Interviewer: The target is a bacterial HypC/HybG/HupF family hydrogenase formation chaperone: MCLAIPMKVIEVKEETAKVECEGIIRDVNIQFLKGVKKGDYLIIHAGIAIEKLDKKEAEKTLRIIKNEIYR

The starting nanobody, numbered sequentially, is: QVQLQESGGGLVQAGGSLRLSCAASGTDEIIQAMGWYRQAPGKERELVAGILIDGFAFYADSVKSRFTISRDNAKNTVYLQMNSLKPEDTAVYYCAALLDSPGSPMYWGQGTQVTVSS

A model of the two together, with the target as the first chain:
Amino acid sequence: MCLAIPMKVIEVKEETAKVECEGIIRDVNIQFLKGVKKGDYLIIHAGIAIEKLDKKEAEKTLRIIKNEIYR
Amino acid sequence: QVQLQESGGGLVQAGGSLRLSCAASGTDEIIQAMGWYRQAPGKERELVAGILIDGFAFYADSVKSRFTISRDNAKNTVYLQMNSLKPEDTAVYYCAALLDSPGSPMYWGQGTQVTVSS
């Protein structure tokens, strides 16, 4: 489940981006955000990107989430 | 063609409150998301708050705990309650709306001035 998990941008079009998490690829709307580019990490809700995370923060968040799942 | 009408802007002293409203009209399509942006002189327009049709709200860090966004889906209207206003909140506030349609642009209001005096 990637609802609250940072998803990595793998492709950008005008108003949408393809994002990926754990092998799952989705199209999301990026119109709320500026400057979205390949390699960015996004927080998605209901198919809409609501926040762009710094790469280091996203990787830290993913590590924390992985540790909580494996407890 | 979506039309957005803002209201509620004005002049207020620091520490005061204002409530902005924005009503959307001119479409039968679902408005998936509504929100507020602001632009101060010499600065880029920035996201203040957004709210999705399911009620999920998100905020810029600078306004968290002071501002509350809400929406009335039956009226296609979004509200921004602004408490504990600071002079740095002075800006033109723009309403924005995003339809639940692929390829639709973001729609913008004309803006309402909020001025916070010290």

Designer: Every structure and binding outcome here is computed rather than measured.

Interviewer: Binder Asp54 hydrogen-bonds to target His45, Phe58 rests on target Phe32 and Ile50, and Leu98 grazes the target. Real talk, is p.Asp54Glu/p.Phe58Trp/p.Leu98Ile bad news for binding?

Designer: No, the predicted news is neutral, so the start remains the running best. Glu54 and Trp58 keep the same partners, while Ile98 meets target Asn29 and Phe32. These similar side chains seem to do similar jobs.

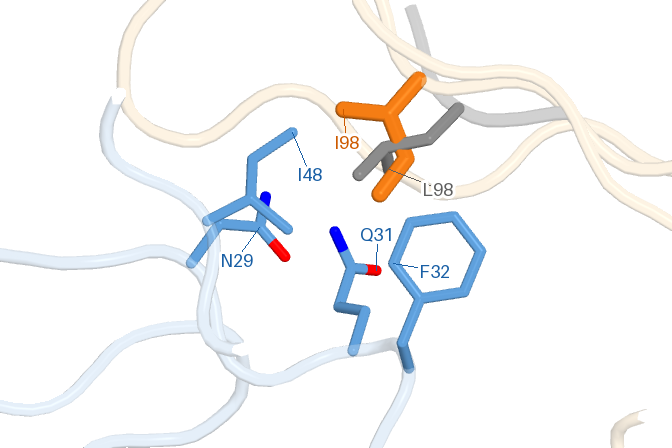
Mutation p.Leu98Ile (old side chain gray, new orange) with target Asn29, Gln31, Phe32 and Ile48 (blue). These views use one predicted model apiece and draw its polar contacts as dashes; the text goes by what most predictions agree on, which may be fewer bonds.

Interviewer: In the binder's CDR2 loop, Phe56 lies against target His45 and Ile50. True or false: p.Phe56Ser changes binding very little.

Designer: True, as modelled, and it isn't kept. Serine loses target Ile50 but hydrogen-bonds to His45, perhaps compensating for the missing ring.

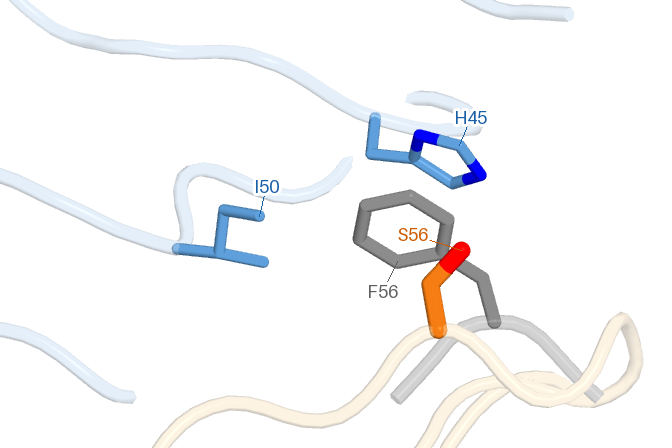
Mutation p.Phe56Ser with target His45 and Ile50.

Interviewer: How does p.Phe58Gly, removing the CDR2 ring that meets target Phe32 and Ile50, alter recognition?

Designer: Predicted recognition is about unchanged, so Phe58 stays. Glycine hardly reaches the target, but binder Leu52 gains target Ile50 and binder Phe56 gains target Ile43, possibly offsetting the loss.

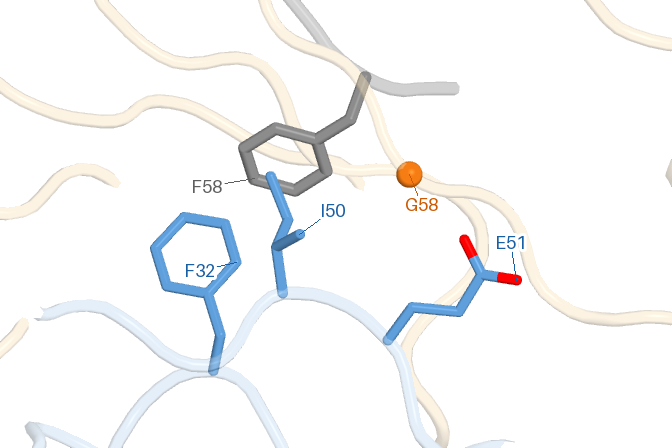
Mutation p.Phe58Gly with target Phe32, Ile50 and Glu51.

Interviewer: Take that ring again, plus Leu98 and Pro105 in CDR3, which both skim target Gln31. Is p.Phe58Met/p.Leu98Tyr/p.Pro105Leu bad news?

Designer: Yes, predicted binding suffers. No reliable bound arrangement emerges, so contacts can't single out a culprit.

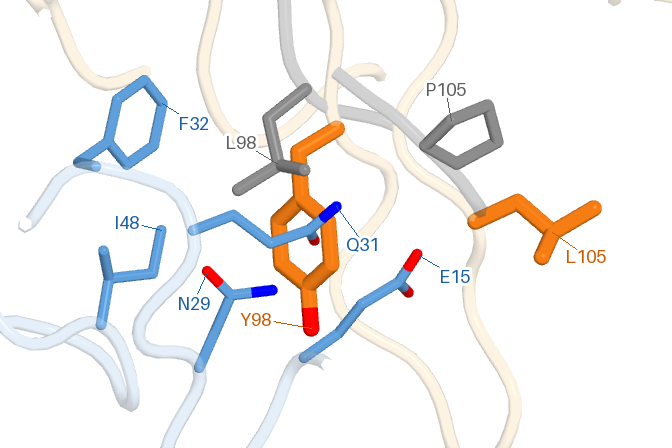
Mutations p.Leu98Tyr/p.Pro105Leu with target Glu15, Asn29, Gln31, Phe32 and Ile48.

Interviewer: True or false: p.Phe58His, swapping the ring beside target Phe32 and Ile50, changes little.

Designer: False; computed binding deteriorates, and the binder's placement is uncertain. Since glycine is tolerated, a polar ring by this hydrophobic patch may cost more than having no ring.

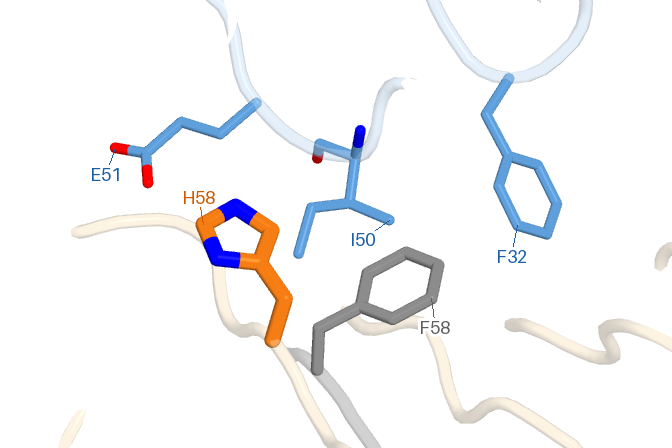
Mutation p.Phe58His with target Phe32, Ile50 and Glu51.

Interviewer: Leu52 in CDR2 leans on target His45. How does p.Leu52Thr alter recognition?

Designer: Predicted recognition improves greatly, making this the running best. Threonine still meets target His45, binder Gln32 gains a hydrogen bond to the target's Ala46 backbone, and binder Leu98 settles against target Asn29. A shorter side chain may let the loops seat closer.

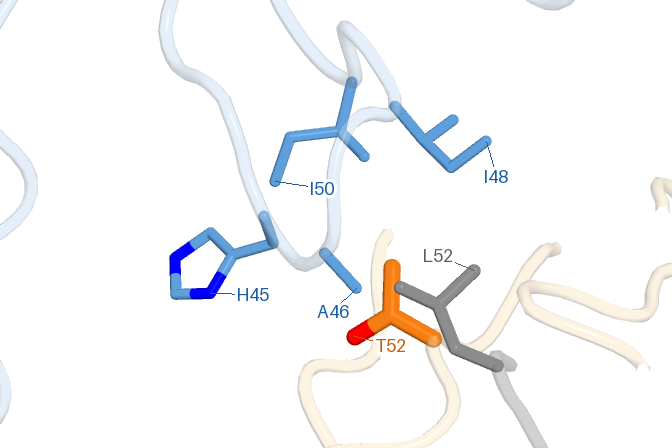
Mutation p.Leu52Thr with target His45, Ala46, Ile48 and Ile50.

Interviewer: Binder Leu98 now contacts target Asn29, Phe32 and Ile48, Phe56 covers target His45 and Ile50, and Pro105 brushes target Glu15 and Gln31. Is p.Phe56Ser/p.Leu98Tyr/p.Pro105Thr bad news?

Designer: Yes, predicted binding suffers badly, with no dependable structure to inspect. Tyr98 recurs from an earlier losing mutant, which makes it a suspect without isolating it.

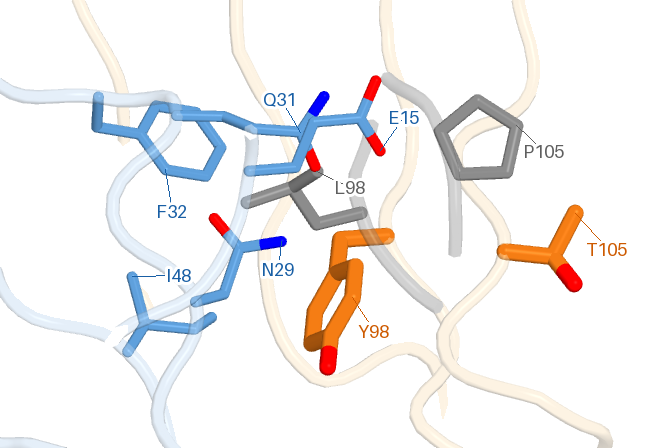
Mutations p.Leu98Tyr/p.Pro105Thr with target Glu15, Asn29, Gln31, Phe32 and Ile48.

Interviewer: True or false: compared with the running best, shortening that same leucine with p.Leu98Val changes little.

Designer: True, by prediction, so leucine stays. Valine retains only target Phe32, but binder Ala33 and Thr52 take up target Ile48, which may balance things.

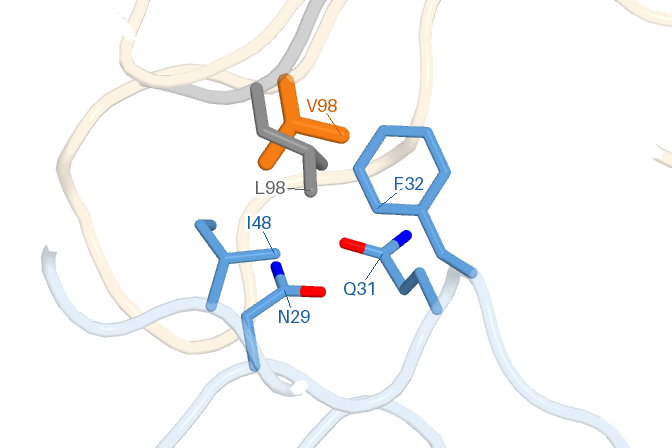
Mutation p.Leu98Val with target Asn29, Gln31, Phe32 and Ile48.

Interviewer: Binder Thr52 touches target His45, and Ile53 grazes target Ala46. How does changing both along with that leucine, in p.Thr52Gln/p.Ile53Leu/p.Leu98Val, alter recognition?

Designer: Modelled recognition worsens sharply, leaving no trustworthy placement. Val98 alone is tolerated, so suspicion falls on the CDR2 mutations or the combination; glutamine may be too long.

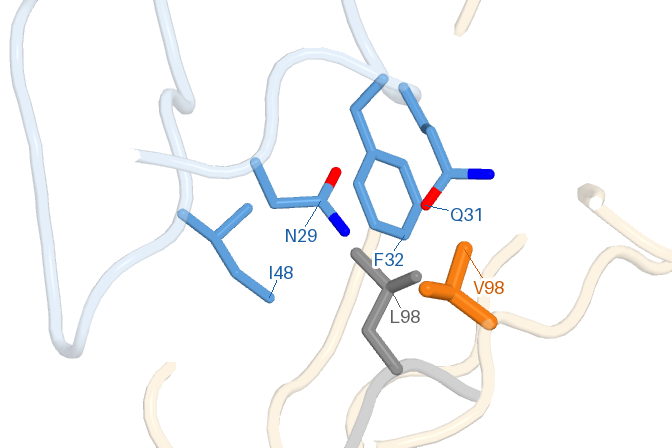
Mutation p.Leu98Val with target Asn29, Gln31, Phe32 and Ile48.

Interviewer: Back to binder Phe58, against target Phe32 and Ile50. Real talk, is p.Phe58Leu bad news?

Designer: No, good news: predicted binding rises, and this joins Thr52 in the running best. Leucine keeps both partners, perhaps fitting them more comfortably. Binder framework residue Tyr37 gains a hydrogen bond to the target's Gln31 backbone, although binder Gln32 and Met106 lose theirs to target Ala46 and Gln31.

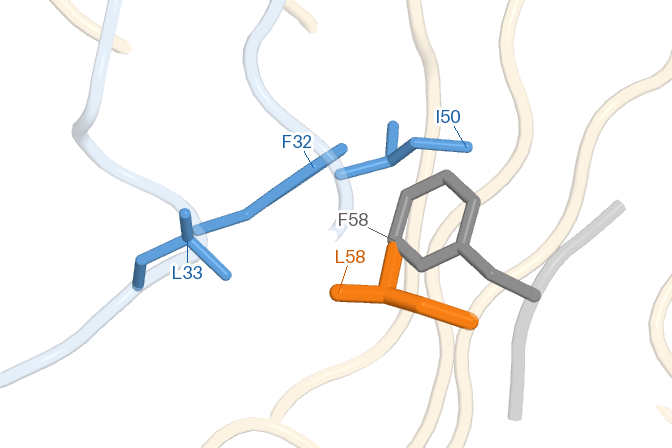
Mutation p.Phe58Leu with target Phe32, Leu33 and Ile50.

Interviewer: In CDR1, Asp28 has no lasting contact and Gln32 touches target Ile48; in CDR3, Gly103 skims target Glu15 and Thr16. True or false: p.Asp28Thr/p.Gln32Asn/p.Gly103Asp changes little.

Designer: False; computed binding improves, and all three enter the running best. Asn32 contacts target Ala46 and Ile48 and hydrogen-bonds to the Ala46 backbone, while binder Ser104 gains a backbone hydrogen bond to target Asn29. Thr28 and Asp103 add no contacts. The shorter amide is a plausible contributor, but no mutant isolates it.

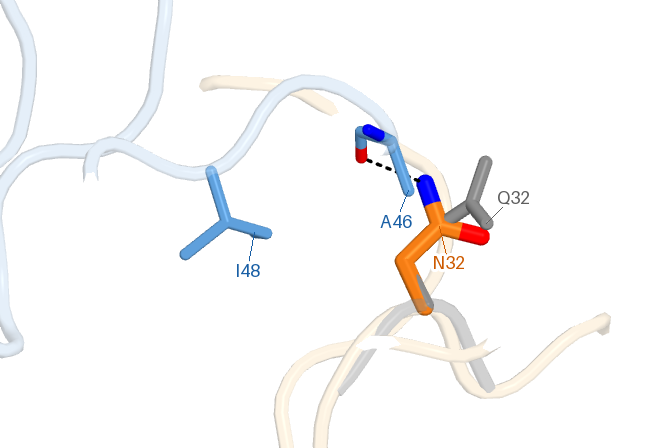
Mutation p.Gln32Asn with target Ala46 and Ile48.

Interviewer: Ser101 in CDR3 just reaches target Asn29. How does p.Ser101Ala alter recognition?

Designer: Predicted recognition is essentially unchanged, so serine stays. Alanine makes no persistent contact, and the hydroxyl apparently contributes little.

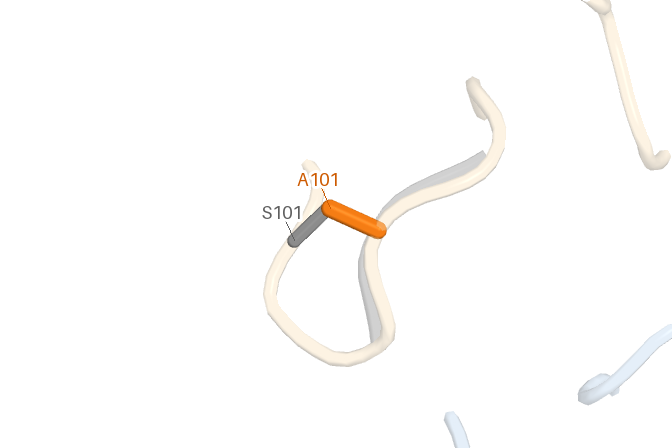
Mutation p.Ser101Ala, with no target residue near enough to draw.

Interviewer: Binder Phe56 now rests on target His45 alone. Is p.Phe56Tyr bad news?

Designer: No, it's neutral in the prediction, and isn't carried forward. Tyrosine keeps that contact, and its hydroxyl seems to find no partner.

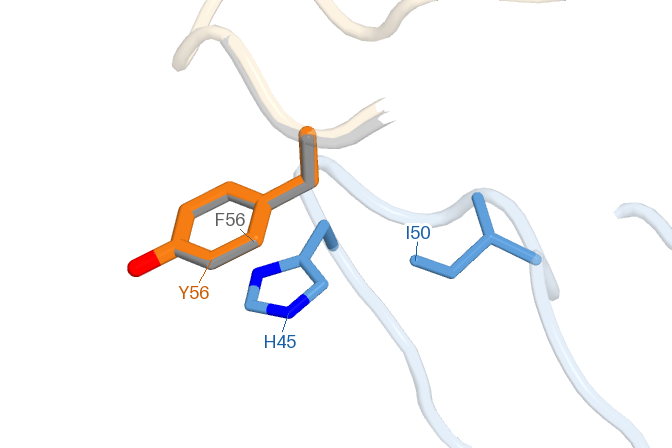
Mutation p.Phe56Tyr with target His45 and Ile50.

Interviewer: Binder Thr52 now sits against target His45 and Ile48. True or false: p.Thr52Val changes little.

Designer: False; predicted binding deteriorates. Valine keeps target His45 but loses Ile48, and binder Tyr37 leaves target Phe32. Valine and threonine are similar in size, so the hydroxyl probably matters too, though no hydrogen bond to the target explains why.

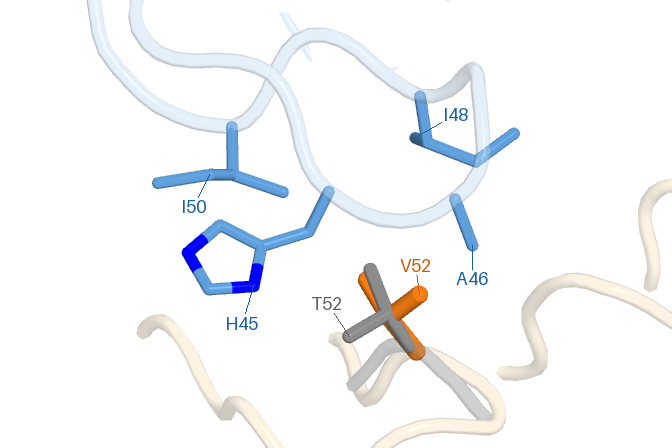
Mutation p.Thr52Val with target His45, Ala46, Ile48 and Ile50.

Interviewer: Binder Leu98 spans target Asn29, Phe32 and Ile48. How does p.Leu98Tyr alone alter recognition?

Designer: Modelled recognition worsens greatly. Tyrosine meets target Asn29, Gly47 and Ile48 but misses Phe32. Binder Tyr37 also loses target Phe32, binder Asn32 loses target Ile48, and binder Pro102 loses its backbone hydrogen bond to target Asn29. The bulky ring likely pushes its neighbours out of place.

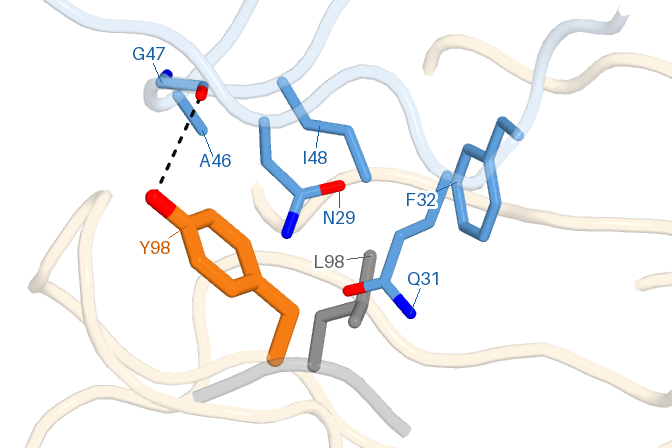
Mutation p.Leu98Tyr with target Asn29, Phe32, Gly47 and Ile48.

Interviewer: Binder Thr52 and Phe56 share target His45, Thr52 also meets target Ile48, and Ile53 brushes target Ala46. Is p.Thr52Ile/p.Ile53Val/p.Phe56Leu bad news?

Designer: Yes, predicted binding suffers severely. Leu56 gains target Ile50, but Val53 has no stable contact. Binder Ile52 and Ala33 lose target Ile48, and binder Tyr37 and Leu98 lose target Phe32. This echoes Val52, though the three mutations can't be separated.

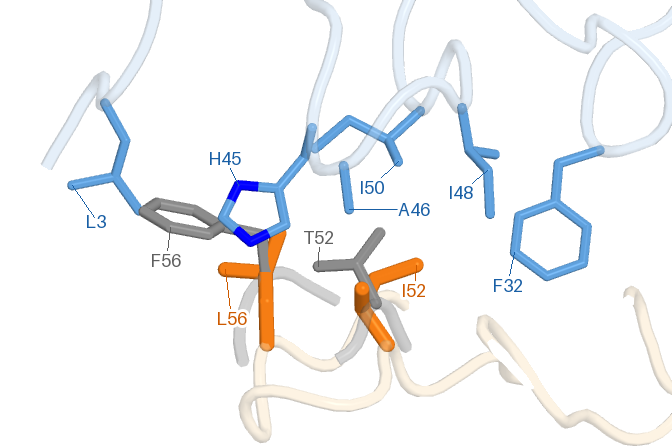
Mutations p.Thr52Ile/p.Phe56Leu with target Phe32, His45, Ala46, Ile48 and Ile50.

Interviewer: Which design comes out best overall?

Designer: The one carrying p.Asp28Thr/p.Gln32Asn/p.Leu52Thr/p.Phe58Leu/p.Gly103Asp, predicted to bind far better than the start, with a confidently modelled interface: QVQLQESGGGLVQAGGSLRLSCAASGTTEIINAMGWYRQAPGKERELVAGITIDGFALYADSVKSRFTISRDNAKNTVYLQMNSLKPEDTAVYYCAALLDSPDSPMYWGQGTQVTVSS

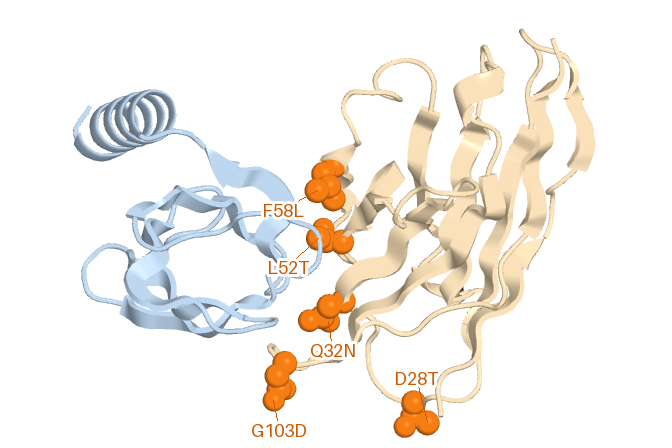
The final complex, with the target pale blue, the binder pale orange and changed side chains as orange spheres.

Interviewer: What does this target want from a binder?

Designer: The predictions favor surrounding target Phe32 with hydrophobic surface from binder Ala33, Tyr37, Leu47, Leu58, Leu98 and Met106, while also covering target Ile48 and Ile50. Hydrogen bonds border that patch: binder Asn32 to the target's Ala46 backbone, binder Asp54 to target His45, and the CDR3 backbone to target Asn29 and Gln31.

On the binder, they favor small, polar threonine at 52, leucine at 58 and a modest aliphatic side chain at 98. Positions 56 and 101 tolerate the single mutations tried. They disfavor tyrosine at 98, histidine at 58, and purely hydrophobic or, less certainly, longer polar side chains at 52.